The target was an SH3b domain-containing protein from Streptomyces: MRPALRNAVMTTTATAVLLGGLAAVATPASAVGSSACTRNDRNHSVWGPNLEWPNIRTGPGVAYKSKGHLDSAGEFWVECSAVNKHGNRWYYGKSLSSGSYGTKGWVAASWF

The starting binder was an antibody Fv, its residues marked HC (heavy chain) or LC (light chain) and numbered sequentially along each: VH: QVQLVQSGAEVKKPGSSVKVSCKASGGISSKYELHWVRQAPGQGLEWMGEILTFINETDYNQRFKGRVTITADESTSTAYMELSSLRSEDTAVYYCARKDGYVLSDVMSIWGQGTLVTVSS VL: DIVMTQTPLSLSVTPGQPASISCRSSQSLLDDKGDNYLHWYLQKPGQSPQLLIYEVSNRASGVPDRFSGSGSGTDFTLKISRVEAEDVGVYYCMQTDQYPPTFGQGTKLEIK

Predicted structure:
């Protein structure tokens, strides 16, 4: 049973859909933890592109502030993911890149 | 090193629209976050919005009430900012900007040269 | 929106003398990790803004060490230990703690 009642509504009509469906509400965006994930992604690493420094954000979208970033070609440990109100998948996990090692947060899946 | 080159100055009438381009060059990746910031003559800086270019995910300053549309064309490494229903108060220099690789937050360290948009009747 | 207030709005300094610019936010910019999302820009006459300091005290690449930043929470200071002619321009603080990012009104620095 998930404790995140303000986001969880839901079986499969899905937390992400409700956040998306209330777009004016979702963007002021308190930090959102792993409880907003809708898919377990089997813990694994992914690596970002060369010469880009993907933001690690406090929630699954560009409207959430950045709390750090991966290094160029940086490693991110993926735990789970959600699809945000824009239809874009965001991974939740932690950075294994040295400049932000251990920083937990959300990174757009399409970086990888 | 990444450079941002913007389209040239424009003169527009009230009620029309303007679309400013921002072309990125010198980078290896076409995947980046791009911001738009404007500055009215003799005034300070105002953030307008941002785009994550390769998924076209945007966020806008609500001050513009849906008059701003930011898009990107990955095939040309060019982003666009369109401002509609122009008013004289929209006379400003419009900048595109992005972070370089050395900063840890959503700061803008690489700026385009700016595009003057003049709105007059 | 977070309001950023700079003082003074104008500053006239003899070359070689120090300068100090204050920035105050309408709410704390400090996160639970102890990071403050406060940054400084310089706009020299006729130029685009340039990043000077990020996250309170980190100098951007190529910024001389006579520039320093300090502060936490709601009160922040930019200092120039010895002003040079090339330091002329308008200085802006900016916060990225909450969207939209917002700038202070600017402080114009002149040589007298």
């Amino acid at each position: 049973m998930r404790p995140a009642l303000r986001n969880a509504v839901m079986t499969t009509t899905a937390t992400a859909v409700l956040l998306g469906g209330l777009a004016a509400v979702a963007t002021p965006a308190s930090a959102v933890g792993s409880s907003a994930c809708t898919r377990n992604d089997r813990n694994h690493s992914v690596w970002g592109p060369n010469l880009e420094w993907p933001n690690i954000r406090t929630g699954p979208g560009v409207a959430y502030k950045s709390k750090g970033h991966l290094d160029s070609a940086g490693e991110f440990w993926v735990e789970c993911s959600a699809v945000n109100k824009h239809g874009n998948r965001w991974y939740y996990g932690k950075s294994l890149s040295s400049g932000s090692y251990g920083t937990k947060g959300w990174v757009a899946a399409s970086w990888f | 090193q990444v450079q941002l080159v913007q389209s040239g100055a424009e003169v527009k009438k009230p009620g029309s629209s303007v679309k400013v381009s921002c072309k990125a060059s010198g980078g290896i990746s076409s995947k980046y976050e791009l911001h738009w910031v404007r500055q009215a003559p003799g005034q300070g800086l105002e953030w307008m919005g941002e785009i994550l270019t390769f998924i076209n995910e945007t966020d806008y300053n609500q001050r513009f009430k849906g008059r701003v549309t930011i898009t990107a064309d990955e095939s040309t490494s060019t982003a666009y900012m369109e401002l509609s229903s122009l008013r004289s108060e929209d006379t400003a220099v419009y900048y595109c900007a992005r972070k370089d690789g050395y900063v840890l937050s959503d700061v803008m360290s690489i700026w385009g040269q700016g595009t003057l948009v003049t709105v007059s009747s | 929106d977070i309001v950023m207030t700079q003082t003074p709005l104008s500053l006239s300094v003899t070359p070689g003398q120090p300068a100090s610019i204050s920035c105050r936010s309408s709410q704390s910019l400090l996160d639970d990790k102890g990071d403050n999302y406060l940054h400084w820009y310089l706009q020299k006459p006729g130029q685009s803004p340039q990043l000077l300091i990020y996250e309170v005290s980190n100098r951007a690449s190529g910024v001389p060490d006579r520039f320093s930043g300090s502060g936490s929470g709601t009160d922040f200071t930019l200092k120039i230990s010895r002003v040079e002619a090339e330091d002329v321009g308008v200085y802006y603080c900016m916060q990225t703690d909450q969207y939209p990012p917002t700038f202070g009104q600017g402080t114009k620095l002149e040589i007298k």

Every structure and every verdict on binding here came from prediction, not measurement.

## Step 1: HC L104S

HC L104, in CDR-H3, rested against the target's H69. Changing it to serine was predicted to improve binding, and this design became the running best. The serine only grazed target N55, S66 and H69, and HC K99 stopped packing against W53. The contacts did not explain the gain, though a small polar residue may have suited these polar surroundings better.

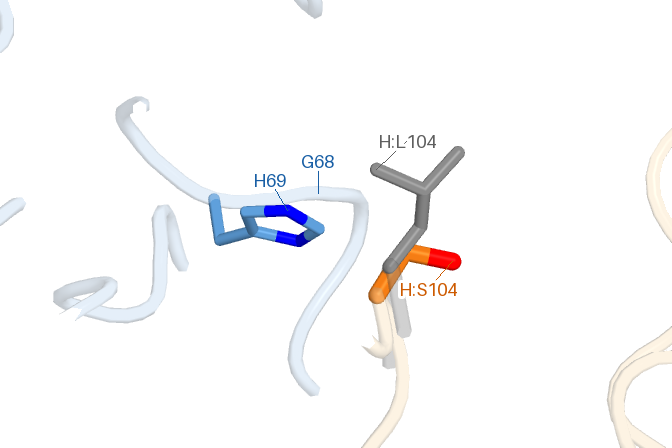
HC L104S near target G68 and H69, with the old side chain in gray, the new one in orange and target residues in blue. Dashes in these pictures mark polar contacts in a single prediction; a bond that most other predictions lack is treated as absent in the text.

## Step 2: HC K31P and R98Y

HC K31 hydrogen-bonded to the backbone of target S110 and lay against W111, while HC R98 formed a salt bridge with E52. With proline and tyrosine in their places, the design was far less likely to bind, by the model, and was dropped. No reliable pose emerged. Either edit could have been responsible, since proline restricts the backbone and tyrosine has no positive charge.

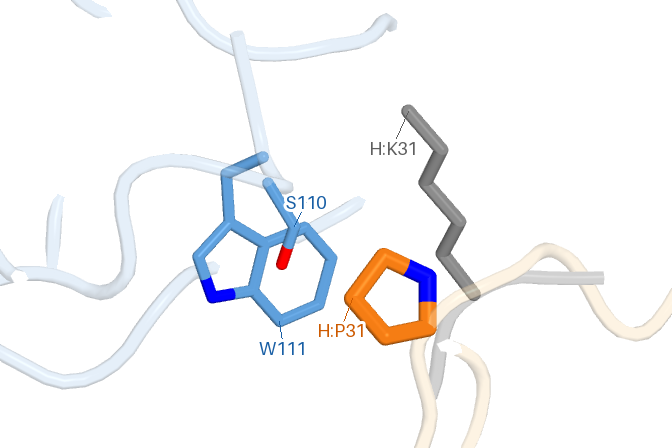
HC K31P beside target S110 and W111.

## Step 3: HC S29T and R98Q

Both edits fell beside target E52, which HC S29 touched and HC R98 paired with by charge. Together they were predicted to impair binding severely, so the running best stood. The complex could not be modelled with confidence. Neutral glutamine cannot keep a salt bridge, a plausible cause, although the threonine's share was unknown.

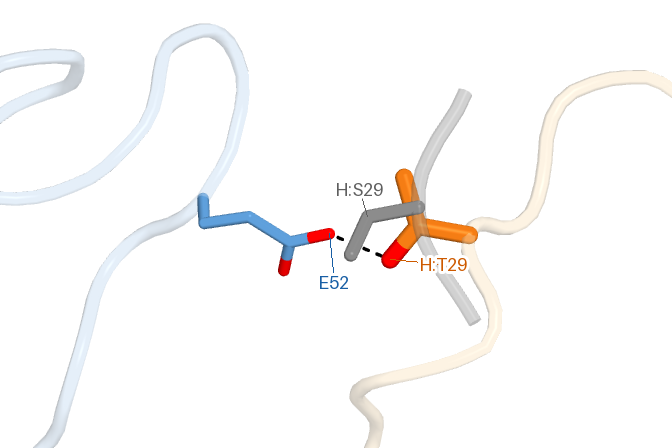
HC S29T next to target E52.

## Step 4: HC L52W and I55Y

Two CDR-H2 residues became aromatic: HC L52, which contacted target V62 and W111, and HC I55, which contacted N88. The model judged the result much less likely to bind, and it was discarded. Without a dependable pose, crowding by the larger rings was only a guess.

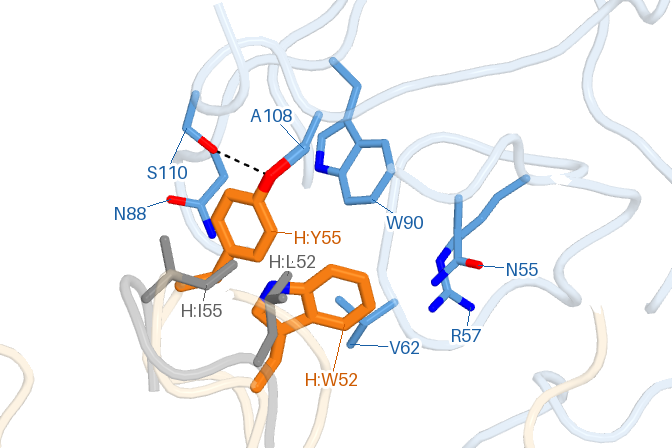
HC L52W and I55Y among target N55, R57, V62, N88, W90, A108 and S110.

## Step 5: LC K33E and Y99R

LC K33 had no lasting contact, whereas LC Y99 hydrogen-bonded to target R57 and lay against A63 and K65. The two edits were predicted to improve binding, and both were carried forward.

LC E33 formed a salt bridge with target K67. LC R99 touched A63 and hydrogen-bonded to the V62 backbone, despite sitting near the like-charged R57. HC L52 also gained contact with W90, and HC D59 with V62. An acid probably suited this basic stretch of the target, but the step could not divide the credit.

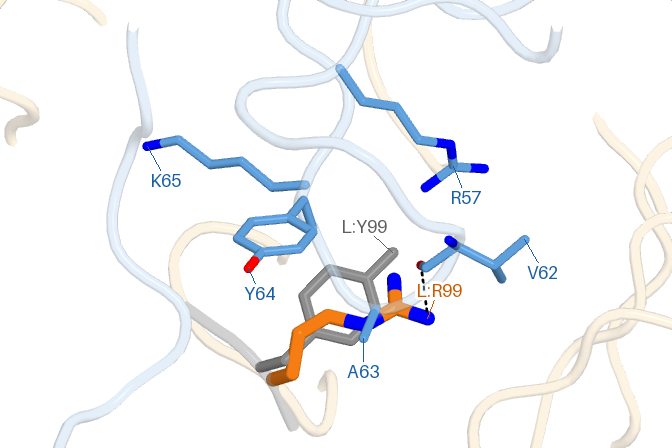
LC Y99R with target R57 and V62 through K65.

## Step 6: HC E57D and G101S

HC E57 lay against target V62, H86 and W90, hydrogen-bonding to N84, N88, W90 and the V62 backbone. HC G101 bonded to H69 through its own backbone. The edits left predicted binding essentially unchanged and were not kept. Aspartate retained all the glutamate's partners, suggesting that the carboxylate mattered more than its reach. The serine met target W53, while HC E50 and L52 lost touch with V62 and other contacts formed nearby.

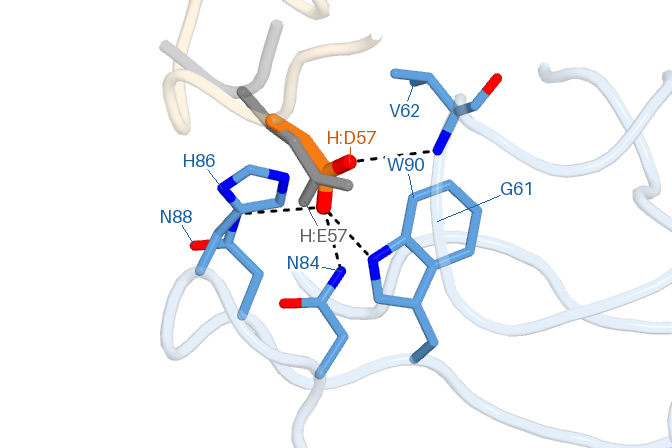
HC E57D amid target G61, V62, N84, H86, N88 and W90.

## Step 7: HC I55L and R98G

HC I55 touched target N88, and HC R98 still bridged to E52. By the model, this pair of edits made binding less likely, and the running best held. Leucine kept the N88 contact, but glycine made no stable one, and HC L52 parted from W111. The missing salt bridge was the likelier cause, and a new hydrogen bond from HC S29 to E52 apparently did not compensate.

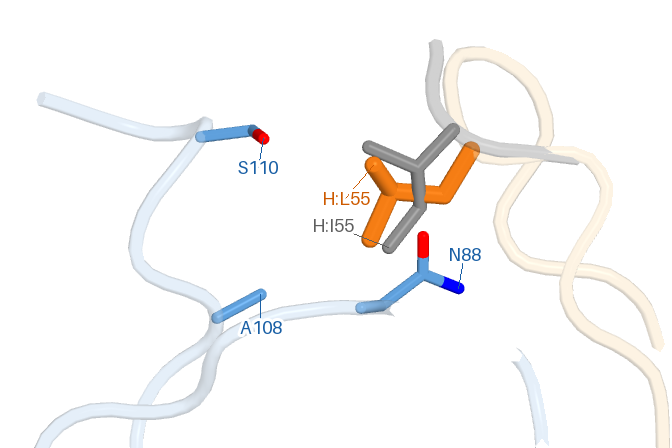
HC I55L near target N88, A108 and S110.

## Step 8: HC K31H and G101I

In the running best, HC K31 leaned on target W111 and the backbone of HC G101 bonded to H69. The edits were predicted to impair binding greatly and were set aside. Histidine contacted target E52 and W111, and isoleucine contacted W53, but HC E50 lost its salt bridge to R57 and HC L52 left W90. Bulk in place of glycine may have shifted the interface, though the histidine could also have contributed.

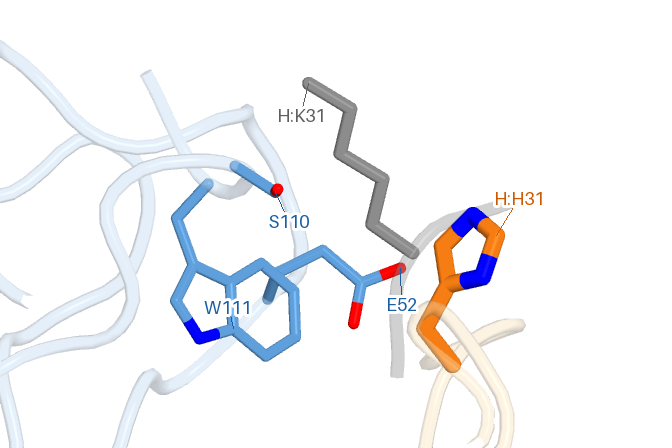
HC K31H with target E52, S110 and W111.

## Step 9: HC S29N and D59R

HC S29 sat against target E52, and HC D59 against V62 and A63. Binding became far less likely in the model, so neither edit was retained. Asparagine kept E52 and added a hydrogen bond to the target's N50 backbone, while arginine kept only A63. Reversing a charge among the CDR-H2 acids, on the side facing target R57, may have been costly.

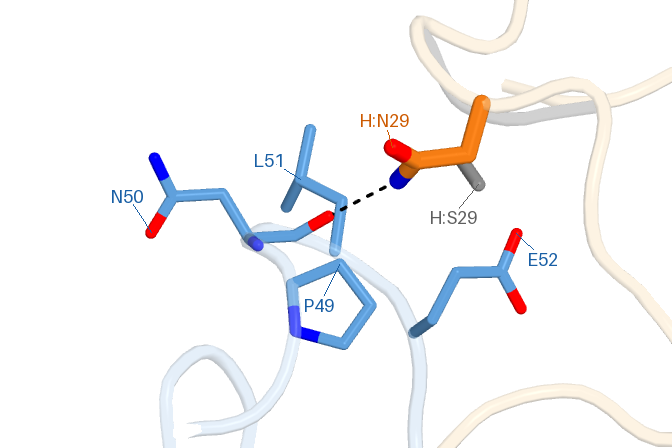
HC S29N alongside target P49, N50, L51 and E52.

## Step 10: LC Y37T

This single edit removed a CDR-L1 ring that rested on target K65. The design was about as likely to bind as before, by the model, and the tyrosine stayed in the running best. Threonine made no persistent contact, which suggested that the ring contributed little.

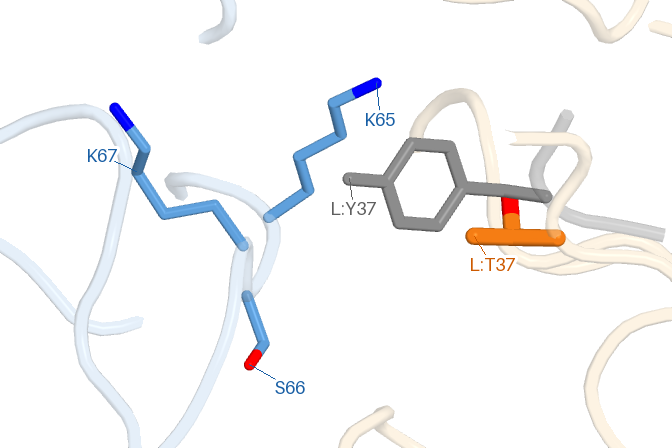
LC Y37T near target K65, S66 and K67.

## Step 11: HC S29N and E57L

HC S29, next to target E52, again became asparagine, and leucine replaced HC E57, the hydrogen-bond partner of V62, N84, N88 and W90. A large impairment of binding was predicted, and the design was rejected.

The asparagine again reached the N50 backbone. Leucine still lay against V62, H86 and W90 but made none of the hydrogen bonds. Given the tolerated aspartate in step 6, this pointed to a need for the carboxylate. However, HC S29N was shared with step 9 and could not be cleared.

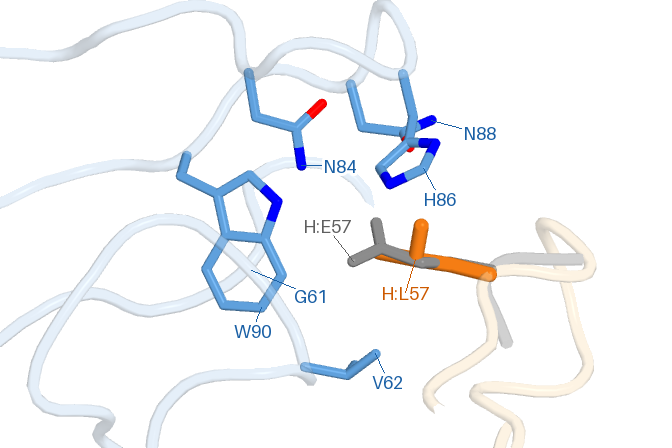
HC E57L surrounded by target G61, V62, N84, H86, N88 and W90.

## Step 12: HC E33V

HC E33, in CDR-H1, hydrogen-bonded to target N55 and formed a salt bridge with R57. Valine was predicted to impair binding and was not adopted. It merely brushed both residues, and the bridge between HC R98 and target E52 also disappeared. As a lone edit, it gave direct support for an acid at this position.

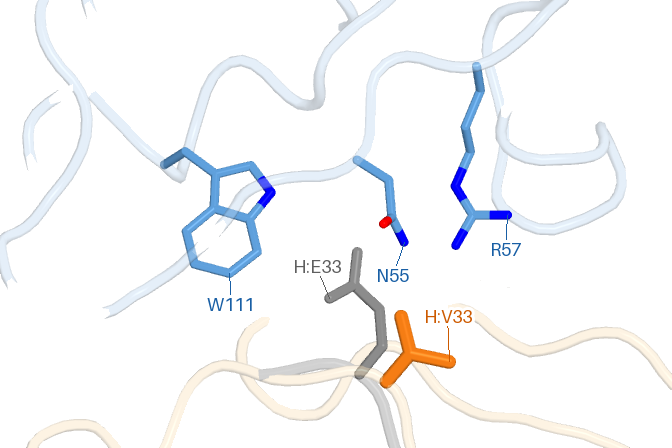
HC E33V facing target N55, R57 and W111.

## Step 13: HC Y102G and LC D35N

HC Y102 only skimmed target H69, and LC D35 had no consistent partner. The edited design was more likely to bind, by the model, and became the running best. Glycine lightly touched target W53 and H69, and asparagine remained out of steady contact. Elsewhere, HC D106 settled against S66 and LC D97 gained a backbone hydrogen bond to K65. The benefit was probably indirect, through better seating of the loops, and could have come from either edit.

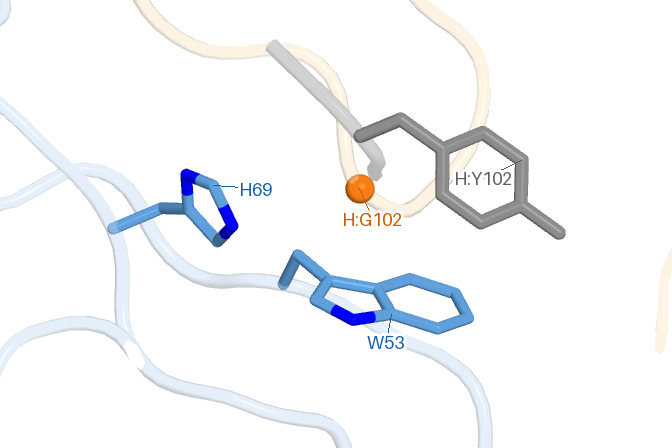
HC Y102G near target W53 and H69.

## Step 14: HC G101S and LC T96S

HC G101 now grazed target W53, as LC T96 did K65. Serine at both positions was predicted to impair binding, leaving the running best in place. HC S101 pressed against W53, and LC S96 stayed at the fringe of K65. Hydrogen bonds from HC K31 to target S110 and from LC D97 to K65 were lost, perhaps because the loops shifted.

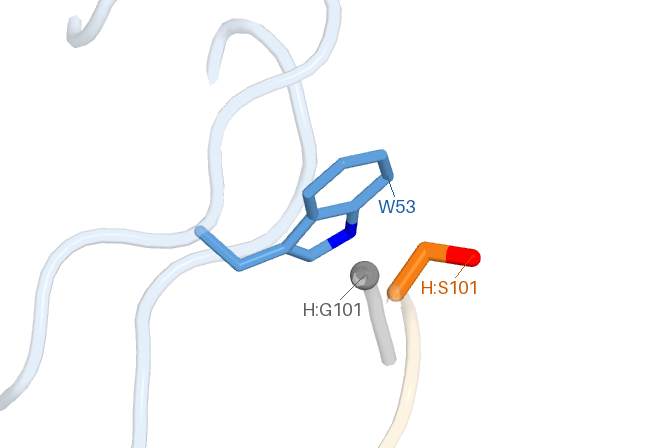
HC G101S beside target W53.

## Step 15: HC G101S and LC R99Y

The same edit beside target W53 was paired with reversion of LC R99, which touched A63 and bonded to the V62 backbone. The model found binding much less likely, and both edits were dropped. Serine again met W53, and tyrosine recovered its contacts with R57 and K65, but HC D59 left V62 and LC D97 lost its backbone bond to K65. The steeper fall than in step 14 suggested that the arginine was valuable despite the nearby positive charge.

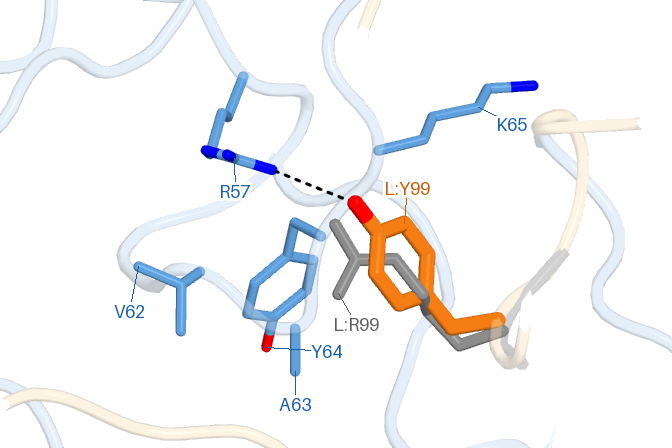
LC R99Y with target R57 and V62 through K65, the old binder superimposed on the new pose.

## Step 16: HC S30T and N56G

Neither HC S30 nor HC N56 made sustained contact with the target. Editing them had no clear effect on predicted binding, and the running best was unchanged. HC S29 gained a hydrogen bond to target E52, but the new residues found no steady partners, which probably explained the indifference.

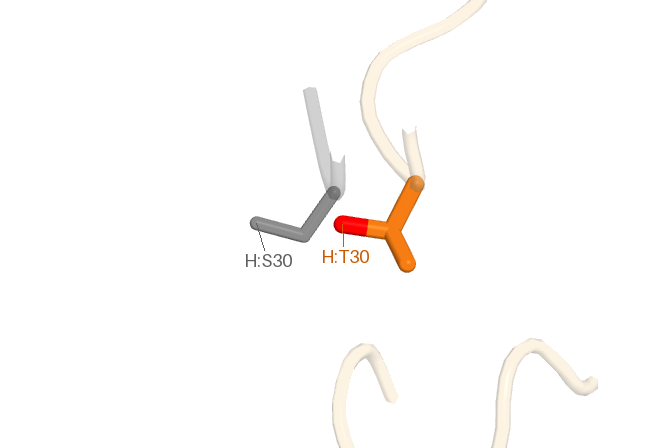
HC S30T, with no target residue near enough to draw.

## The final design

The best design overall came from step 13 and carried HC Y102G and L104S with LC K33E, D35N and Y99R. By the model, it was far more likely to bind than the starting Fv, and its interface was predicted with confidence.

Its sequence was: VH: QVQLVQSGAEVKKPGSSVKVSCKASGGISSKYELHWVRQAPGQGLEWMGEILTFINETDYNQRFKGRVTITADESTSTAYMELSSLRSEDTAVYYCARKDGGVSSDVMSIWGQGTLVTVSS VL: DIVMTQTPLSLSVTPGQPASISCRSSQSLLDDEGNNYLHWYLQKPGQSPQLLIYEVSNRASGVPDRFSGSGSGTDFTLKISRVEAEDVGVYYCMQTDQRPPTFGQGTKLEIK

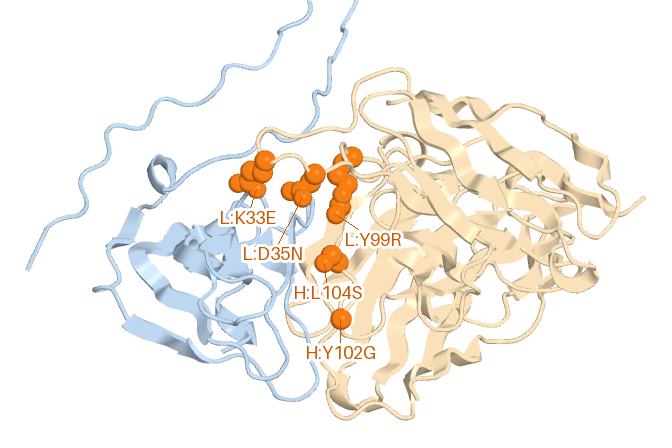
The final complex, with the target in pale blue, the binder in pale orange and side chains changed from the start as orange spheres.

The predictions favored acids facing the target's basic residues: HC E33, E50 and D106 at R57, LC D97 at K65 and LC E33 at K67. They also favored a carboxylate of either length at HC 57 for target N84, N88 and W90, and arginines at HC 98 for E52 and at LC 99 for the V62 backbone. HC K31, L52 and F54 covered target W111, while small residues suited HC 101, 102 and 104.

Designs fared worse in the model when they removed the charge at HC 31, 33, 57 or 98, reversed it at HC 59, put large rings at HC 52 and 55, or added bulk at HC 101. Of these warnings, only the one for HC 33 rested on a lone edit. Overall, the predictions favored matched charges, preserved hydrogen bonds and small CDR-H3 side chains over added bulk.